Researcher: The target is the bacterial small ribosomal subunit protein bS20: MANSKSAKKRIRQNRRRQERNRNQRSRLKTAIKDVGAAEDGEAAEQAFRRASSLLDRFSRRGLLHRNKAARKKAQLAKLVQEKGGDA

The starting nanobody, numbered sequentially along its chain, is: EVQLAESGGGLVEPGGSLRLSCAASGRTIRYFALGWGRQAPGKQRELVATIYSVGYAEYVDSVKGRFTISRDNAKNTVYLQMNSLKPEDTAVYYCNASWRSGGGTVYASWGQGTQVTVSS

Folding the sequences together gives this model.
Amino acid sequence: MANSKSAKKRIRQNRRRQERNRNQRSRLKTAIKDVGAAEDGEAAEQAFRRASSLLDRFSRRGLLHRNKAARKKAQLAKLVQEKGGDA
Amino acid sequence: EVQLAESGGGLVEPGGSLRLSCAASGRTIRYFALGWGRQAPGKQRELVATIYSVGYAEYVDSVKGRFTISRDNAKNTVYLQMNSLKPEDTAVYYCNASWRSGGGTVYASWGQGTQVTVSS
């Protein structure tokens, strides 16, 4: 019976982790979309900070290769530059 | 119109350090990508470091861990801290600024350069 309780606890913990990762992926997708949808440089900067934080977190957790995270950050940084123009 | 003026170059021994500065004038640089390129004798100019408006920085592999780019938008200035300098780093260093229009057109400006010589 001890093995059954320990196994059930492990399953619950894995399910919670998987759900957190799915939620964070959705937030990442939204944050990336928000950079492109921003109406000005300030809104784009705020969206970039959210996206960059999530990209870093995914990279640290092994959910995204660090080279892919770096390429996405550079892409988004250039988009902020475009949205800002000559302010 | 953006004018870029580099300073801080000089002669340094291998293993030494230099800090380059680049003052921008004519326009605010808040949303510019800023950077440093270098051109060694007999070679083509290469971009070695870039810092975007959001503070994200990129480097070429040959300078990673040794060079640090930074910006101070209030002073319209970009810096390059160069540590652990090697003879291979000898070059004229050029400040770079680039910006984009709303239509995606990229504009760029380069400074006149500052000489960095690493020699014993």
């Amino acid at each position: 019976m001890a093995n059954s309780k320990s196994a059930k606890k492990r399953i619950r913990q894995n399910r919670r982790r998987q759900e957190r990762n799915r939620n964070q992926r959705s937030r990442l997708k939204t944050a990336i979309k928000d950079v492109g949808a921003a109406e000005d440089g300030e809104a784009a900067e705020q969206a970039f900070r959210r996206a960059s934080s999530l990209l870093d977190r995914f990279s640290r957790r092994g959910l995204l290769h660090r080279n892919k995270a770096a390429r996405k950050k550079a892409q988004l940084a250039k988009l902020v530059q475009e949205k800002g123009g000559d302010a | 119109e953006v004018q870029l003026a580099e300073s801080g170059g000089g002669l340094v021994e291998p293993g030494g350090s230099l800090r380059l500065s680049c003052a921008a004038s004519g326009r605010t640089i808040r949303y510019f990508a800023l950077g440093w390129g270098r051109q060694a004798p007999g070679k083509q100019r290469e971009l070695v470091a870039t810092i975007y408006s959001v503070g994200y920085a990129e480097y070429v592999d040959s300078v990673k861990g040794r060079f640090t780019i930074s910006r101070d938008n209030a002073k319209n200035t970009v810096y390059l801290q160069m540590n652990s300098l090697k003879p291979e780093d000898t070059a004229v260093y050029y400040c770079n600024a680039s910006w984009r229009s709303g239509g995606g057109t990229v504009y760029a400006s380069w400074g006149q350069g500052t000489q960095v010589t690493v020699s014993s």

Modeller: All structures and binding outcomes here are computed estimates, and none has been measured.

Researcher: The first step is Y31H in CDR1. Would it bind better or worse than the starting design?

Modeller: Neither; the prediction is about the same, so the starting design remains our baseline. The binder's Tyr31 rests against target Gly41, Glu45 and Gly84. Histidine only brushes target Gln81 and Asp86, and binder Ser98 loses its backbone hydrogen bond to Gln81. The contacts don't explain why these losses cost so little.

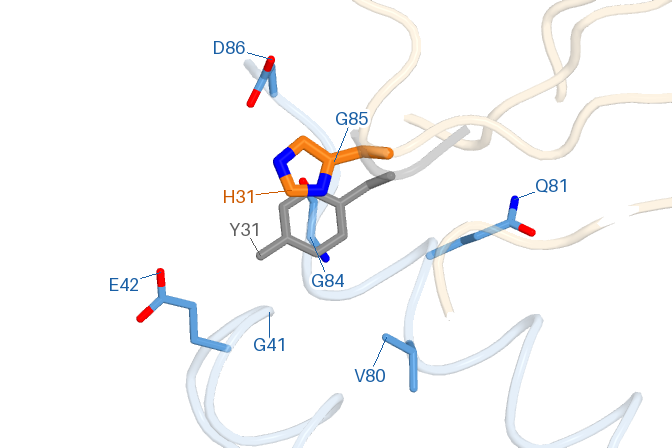
Y31H near target Gly41, Gln81, Gly84 and Asp86, with the old side chain gray, the new one orange and target residues blue. These views use one predicted model apiece and draw its polar contacts as dashes; a bond that most other predictions lack is treated as absent in the text.

Researcher: Does A33P/Y52I, in CDR1 and CDR2, weaken or strengthen binding?

Modeller: It greatly weakens predicted binding. The binder's Ala33 grazes target Gln81, while its Tyr52 lies against Ala77 and Lys78 on the target's last helix. With proline and isoleucine there, the nanobody cannot be placed reliably. Proline constrains the backbone and isoleucine removes a broad ring, so either could be responsible.

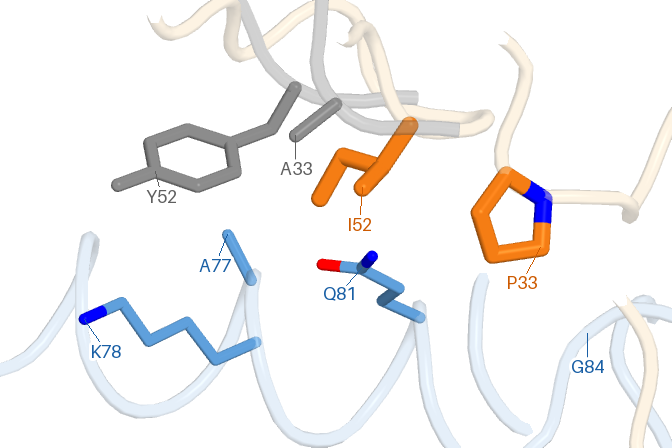
A33P/Y52I with target Ala77, Lys78 and Gln81.

Researcher: How would you characterise Y52E alone?

Modeller: Very unfavourable: predicted binding suffers badly, and again no dependable arrangement emerges. Glutamate could in principle pair with target Lys78, but the tyrosine probably serves to cover Ala77 and the hydrocarbon part of that lysine, which a small charged group does poorly.

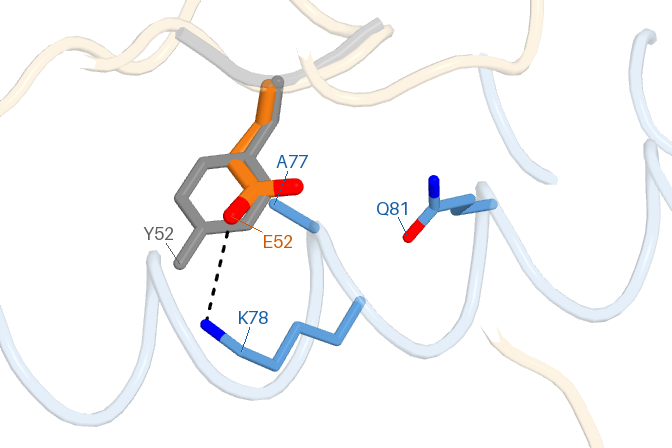
Y52E beside target Ala77, Lys78 and Gln81.

Researcher: Does S98F in CDR3 strengthen binding?

Modeller: No, predicted binding stays about the same, and the baseline stands. Phenylalanine barely reaches target Gln81, giving up serine's backbone hydrogen bond. Binder Tyr31 bonds to Gln81 instead and shifts from target Gly41 and Gly84 to Gly85. Binder Ala33 closes on Gln81, while Arg30 loses its salt bridge to target Glu42. Gains and losses seem to cancel.

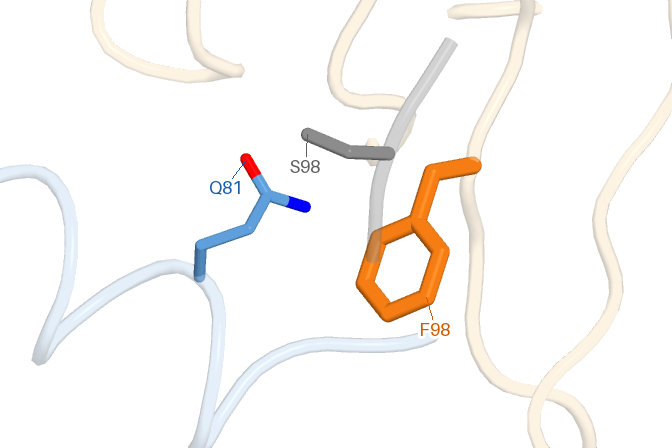
S98F next to target Gln81.

Researcher: Is V54T in CDR2 positive, negative or null for affinity?

Modeller: Negative, most likely, by the prediction. The binder's Val54 fits against a nonpolar patch of target Phe48, Ala77 and Val80. Threonine has a similar shape but loses Ala77, and its hydroxyl probably suits this greasy spot poorly. A new salt bridge from binder Arg100 to target Glu82 doesn't make up for it.

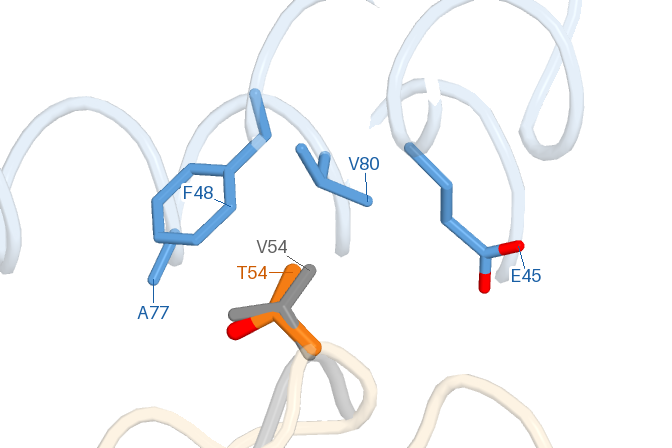
V54T among target Phe48, Ala77 and Val80.

Researcher: How would S101R in CDR3 change the interaction?

Modeller: It is predicted to strengthen it, and this becomes the baseline. The binder's Ser101 only skims target Glu82, whereas the long, positive arginine forms a salt bridge with Asp86 in the target's tail. Binder Arg27 also gains a hydrogen bond to the Asp86 backbone. Engaging that acidic tail plausibly explains the gain.

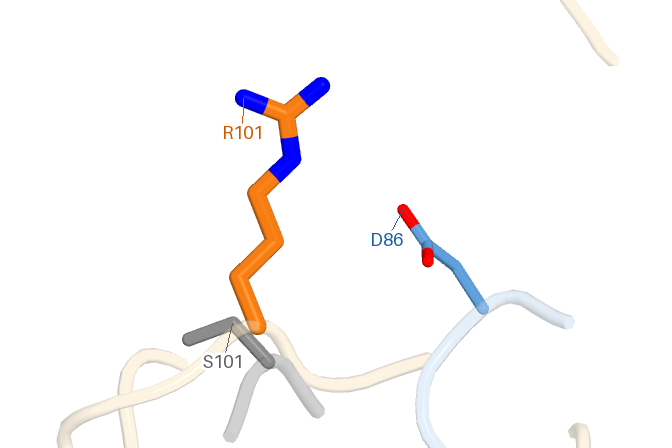
S101R with target Asp86.

Researcher: Would R27I in CDR1 bind better or worse than this baseline?

Modeller: Worse, in the model. Isoleucine gives up the hydrogen bond to the target's Asp86 backbone and finds no lasting contact. The effect spreads: binder Tyr31 leaves target Gly41 and Glu45, and binder Ser98 loses its bond to target Gln81.

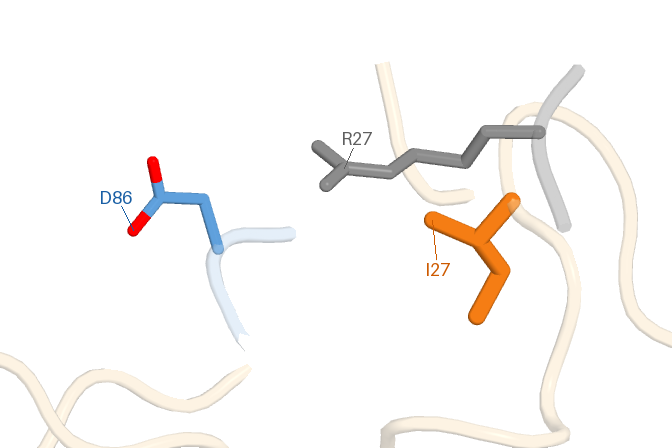
R27I near target Asp86.

Researcher: Does R27V weaken or strengthen binding?

Modeller: Neither; predicted binding is steady, and we keep Arg27. Valine also loses the bond to target Asp86, and binder Arg101 loses its salt bridge, but the backbone of binder Gly102 now bonds to Asp86. Arg27's own bond therefore looks dispensable. Isoleucine's penalty may come from disturbing Tyr31 and Ser98, whose contacts survive here.

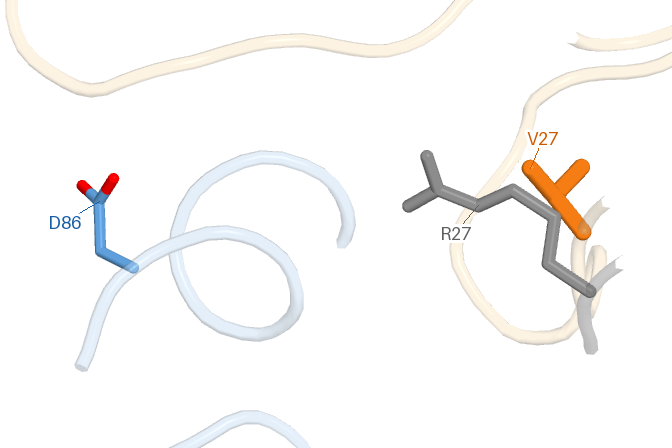
R27V near target Asp86.

Researcher: What is the effect of Y31V?

Modeller: Unfavourable: modelled binding suffers. The binder's Tyr31 spans target Gly41, Glu45 and Gly84 and hydrogen-bonds to the Glu42 backbone. Valine trades all that for a backbone bond to target Gln81. Binder Ala33 also bonds to Gln81, but Arg100 leaves it and Arg27 releases target Asp86. Glycines leave a helix surface open to a flat ring, which a short, branched side chain probably can't replace.

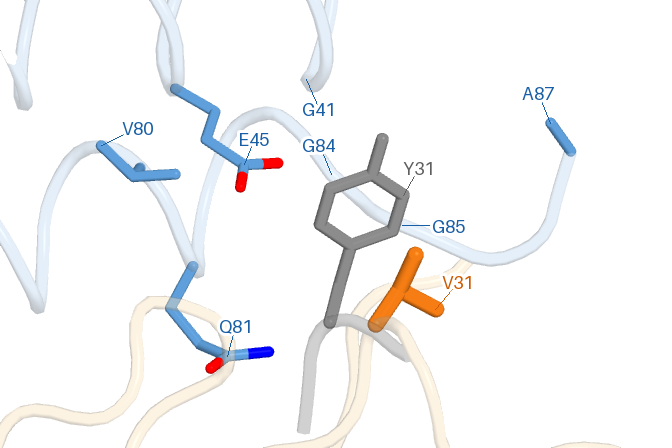
Y31V with target Gly41, Glu45, Gln81 and Gly84.

Researcher: Does G102S/A108E, both in CDR3, strengthen binding?

Modeller: Yes, predicted binding strengthens, and both swaps join S101R in the baseline. Neither original residue holds a steady contact. The binder's Ser102 now hydrogen-bonds to target Asp86 through backbone and side chain, while Glu108 stays clear of the target. Binder Tyr52 gains target Ala74, though the bonds from binder Arg27 and Ser98 disappear. Serine's hydroxyl suits an aspartate, but the swaps come together, so neither can take the credit.

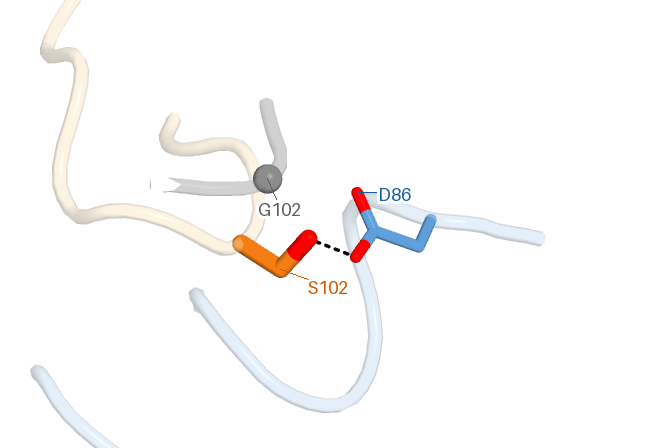
G102S beside target Asp86.

Researcher: How do you rate A33V for affinity?

Modeller: Strongly negative, most likely: the prediction gives no trustworthy binding position. The binder's Ala33 only grazes target Gln81, so it has little contact to lose. I infer that there is too little room for branching here, or that valine distorts CDR1.

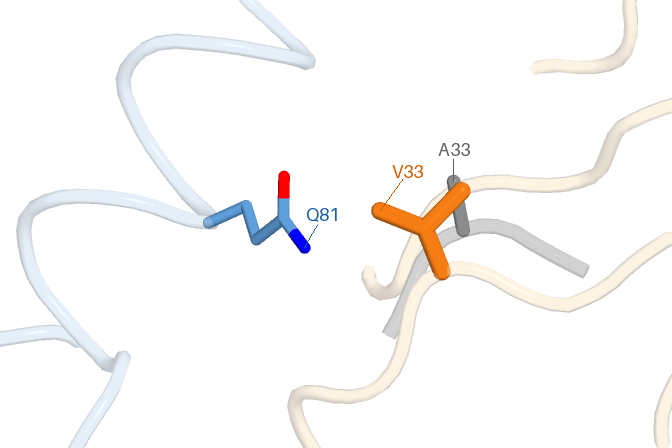
A33V next to target Gln81.

Researcher: How would Y31N change the interaction?

Modeller: It is expected to weaken it greatly. Asparagine touches target Gly84 and bonds to its backbone, but abandons tyrosine's contacts with Gly41, Glu42, Glu45 and Val80. Binder Tyr52 also loses target Ala74, and binder Arg100 moves off target Lys78. With histidine tolerated on an earlier baseline and valine not, an aromatic ring may be what counts here.

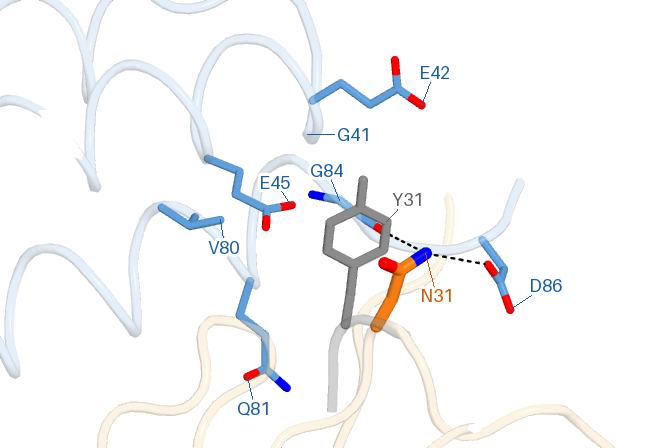
Y31N among target Gly41, Glu42, Glu45, Val80 and Gly84.

Researcher: Would R100P in CDR3 bind better or worse than the baseline?

Modeller: Worse, as computed. The binder's Arg100 lies along target Lys78, Gln81 and Glu82, forming a salt bridge with Glu82 despite Lys78's like charge nearby. Proline keeps only Gln81. Binder Ser102 also loses its bonds to target Asp86, although Arg27 regains one. Both the missing charge and a stiffer loop could contribute.

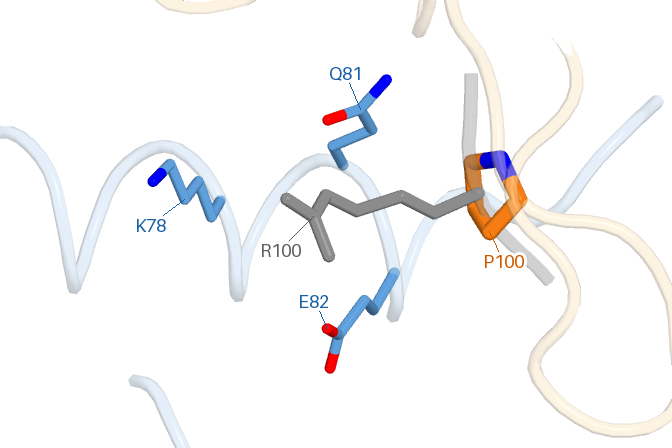
R100P with target Lys78, Gln81 and Glu82.

Researcher: Does Y52I/S102R weaken or strengthen binding?

Modeller: It weakens predicted binding severely, leaving the nanobody's placement uncertain. The swaps remove the binder ring covering target Ala74, Ala77 and Lys78, and the serine bonded to target Asp86. Both designs containing Y52I fare badly, which makes it a suspect, but it never appears alone.

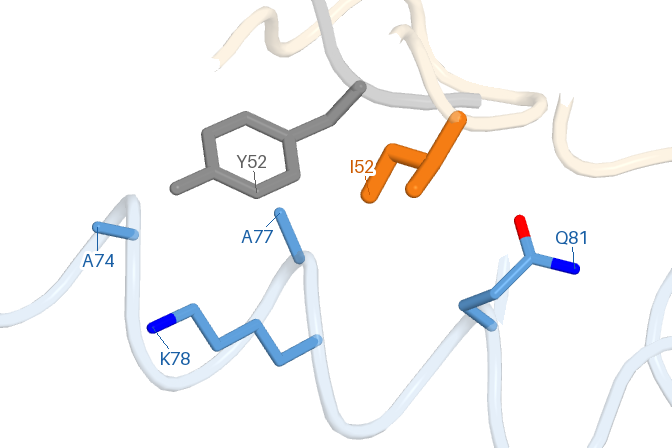
Y52I beside target Ala74, Ala77 and Lys78.

Researcher: How would you characterise V54F?

Modeller: Highly unfavourable: expected binding falls sharply, with no convincing bound arrangement. Phenylalanine is nonpolar, like the patch formed by target Phe48, Ala77 and Val80, but it is probably too large for the space that valine fills.

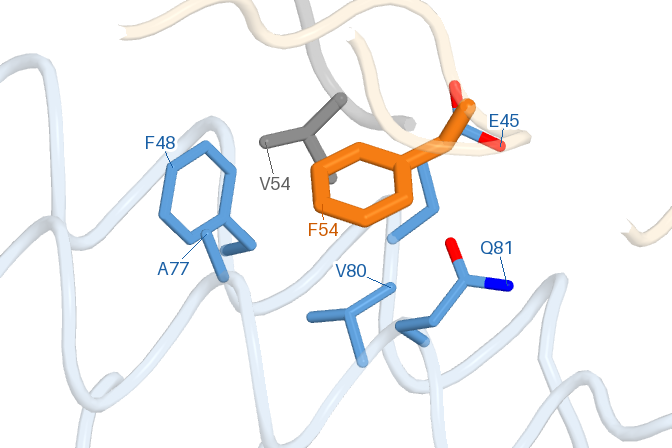
V54F among target Phe48, Ala77 and Val80.

Researcher: Does F32L/Y52F, in CDR1 and CDR2, strengthen binding?

Modeller: No, predicted binding gets much weaker. Binder residue 32 only brushes target Gln81 before and after. Phe52 keeps target Ala77 and Lys78 but exchanges Ala74 for Gln81, which binder Arg100 loses. These modest shifts don't explain so large a drop. The tyrosine hydroxyl may matter, or leucine may unsettle CDR1.

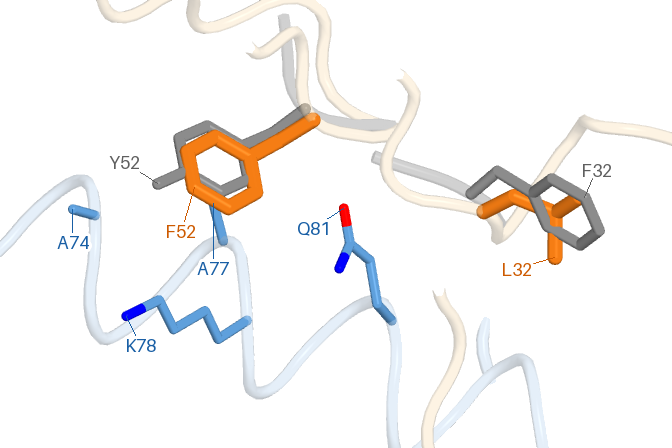
F32L/Y52F with target Ala74, Ala77, Lys78 and Gln81.

Researcher: Is S53N in CDR2 positive, negative or null?

Modeller: Negative, most likely, for predicted affinity. The binder's Ser53 lightly touches target Val80 and Gln81, and asparagine just as lightly touches Glu45 and Val80. Binder Tyr31 gains hydrogen bonds to Glu45 and Gln81, while Tyr52 shifts from target Ala74 to Gln81. The contacts give no clear cause, though the larger side chain may nudge its neighbours.

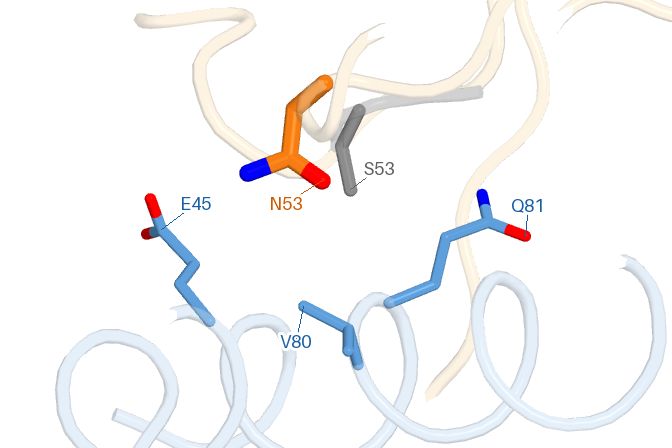
S53N near target Glu45, Val80 and Gln81.

Researcher: How would V54I change the interaction?

Modeller: It is predicted to weaken it greatly, with no reliable fit to the target. Isoleucine adds just one carbon to the valine nestled against target Phe48, Ala77 and Val80. Taken with threonine and phenylalanine, this suggests a site that demands both valine's size and its nonpolar character.

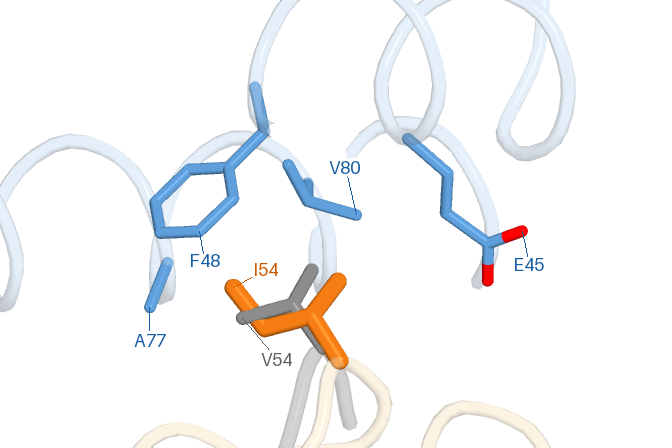
V54I among target Phe48, Ala77 and Val80.

Researcher: Would F32A bind better or worse than the baseline?

Modeller: Better, in the prediction, so it is carried forward. Like phenylalanine, alanine hardly meets target Gln81. However, binder Tyr31 gains target Ala87 and binder Ser98 recovers its backbone bond to Gln81, while Tyr52 loses target Ala74 and Ser102 releases target Asp86. The benefit seems indirect, perhaps because removing bulk lets the loops settle. Leucine appears here only alongside Y52F, so it cannot test that idea.

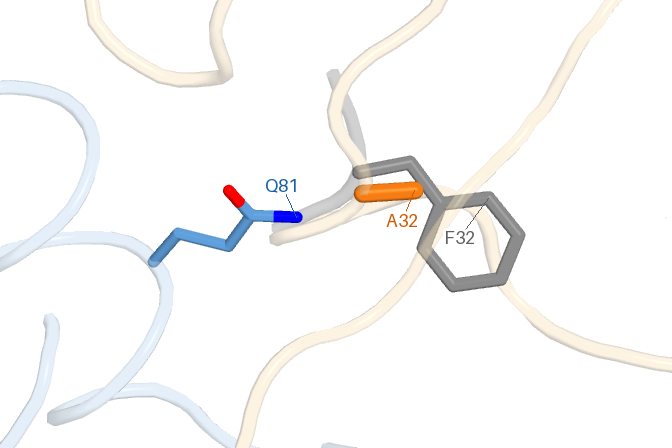
F32A next to target Gln81.

Researcher: Which design comes out best overall?

Modeller: The one carrying F32A/S101R/G102S/A108E, with a confidently modelled interface and far better predicted binding than the start: EVQLAESGGGLVEPGGSLRLSCAASGRTIRYAALGWGRQAPGKQRELVATIYSVGYAEYVDSVKGRFTISRDNAKNTVYLQMNSLKPEDTAVYYCNASWRRSGGTVYESWGQGTQVTVSS

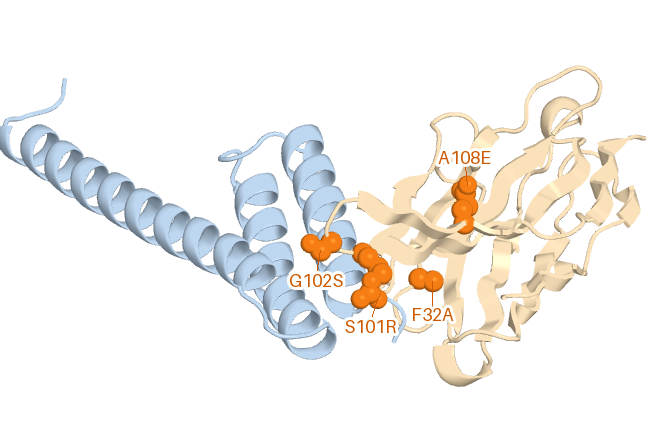
The final complex, with the target pale blue, the binder pale orange and side chains that differ from the start as orange spheres.

Researcher: What does this target want from a binder?

Modeller: The predictions favour close-fitting cover for its helices. Binder Val54 suits the Phe48, Ala77 and Val80 patch, and Tyr52 covers target Ala77 and Lys78. Position 31 prefers a ring, with tyrosine spanning target Gly41, Glu45 and Gly84. Binder Tyr56, never varied, lies against target Lys73 and Ala74 and bonds to the Ala70 backbone.

Around that core, they favour arginines facing acidic residues: binder Arg100 with target Glu82, and Arg101 with Asp86. Binder Arg27 also pairs with Asp86, though valine is tolerated there, and the unvaried Arg30 pairs with target Glu45. Ser102 and Glu108 are supported only as a pair.

Small residues are favoured at binder positions 32, 33 and 53. The predictions argue against extra bulk or polarity at 54, replacing Tyr52, short nonaromatic side chains at 31, isoleucine at 27 and proline at 100.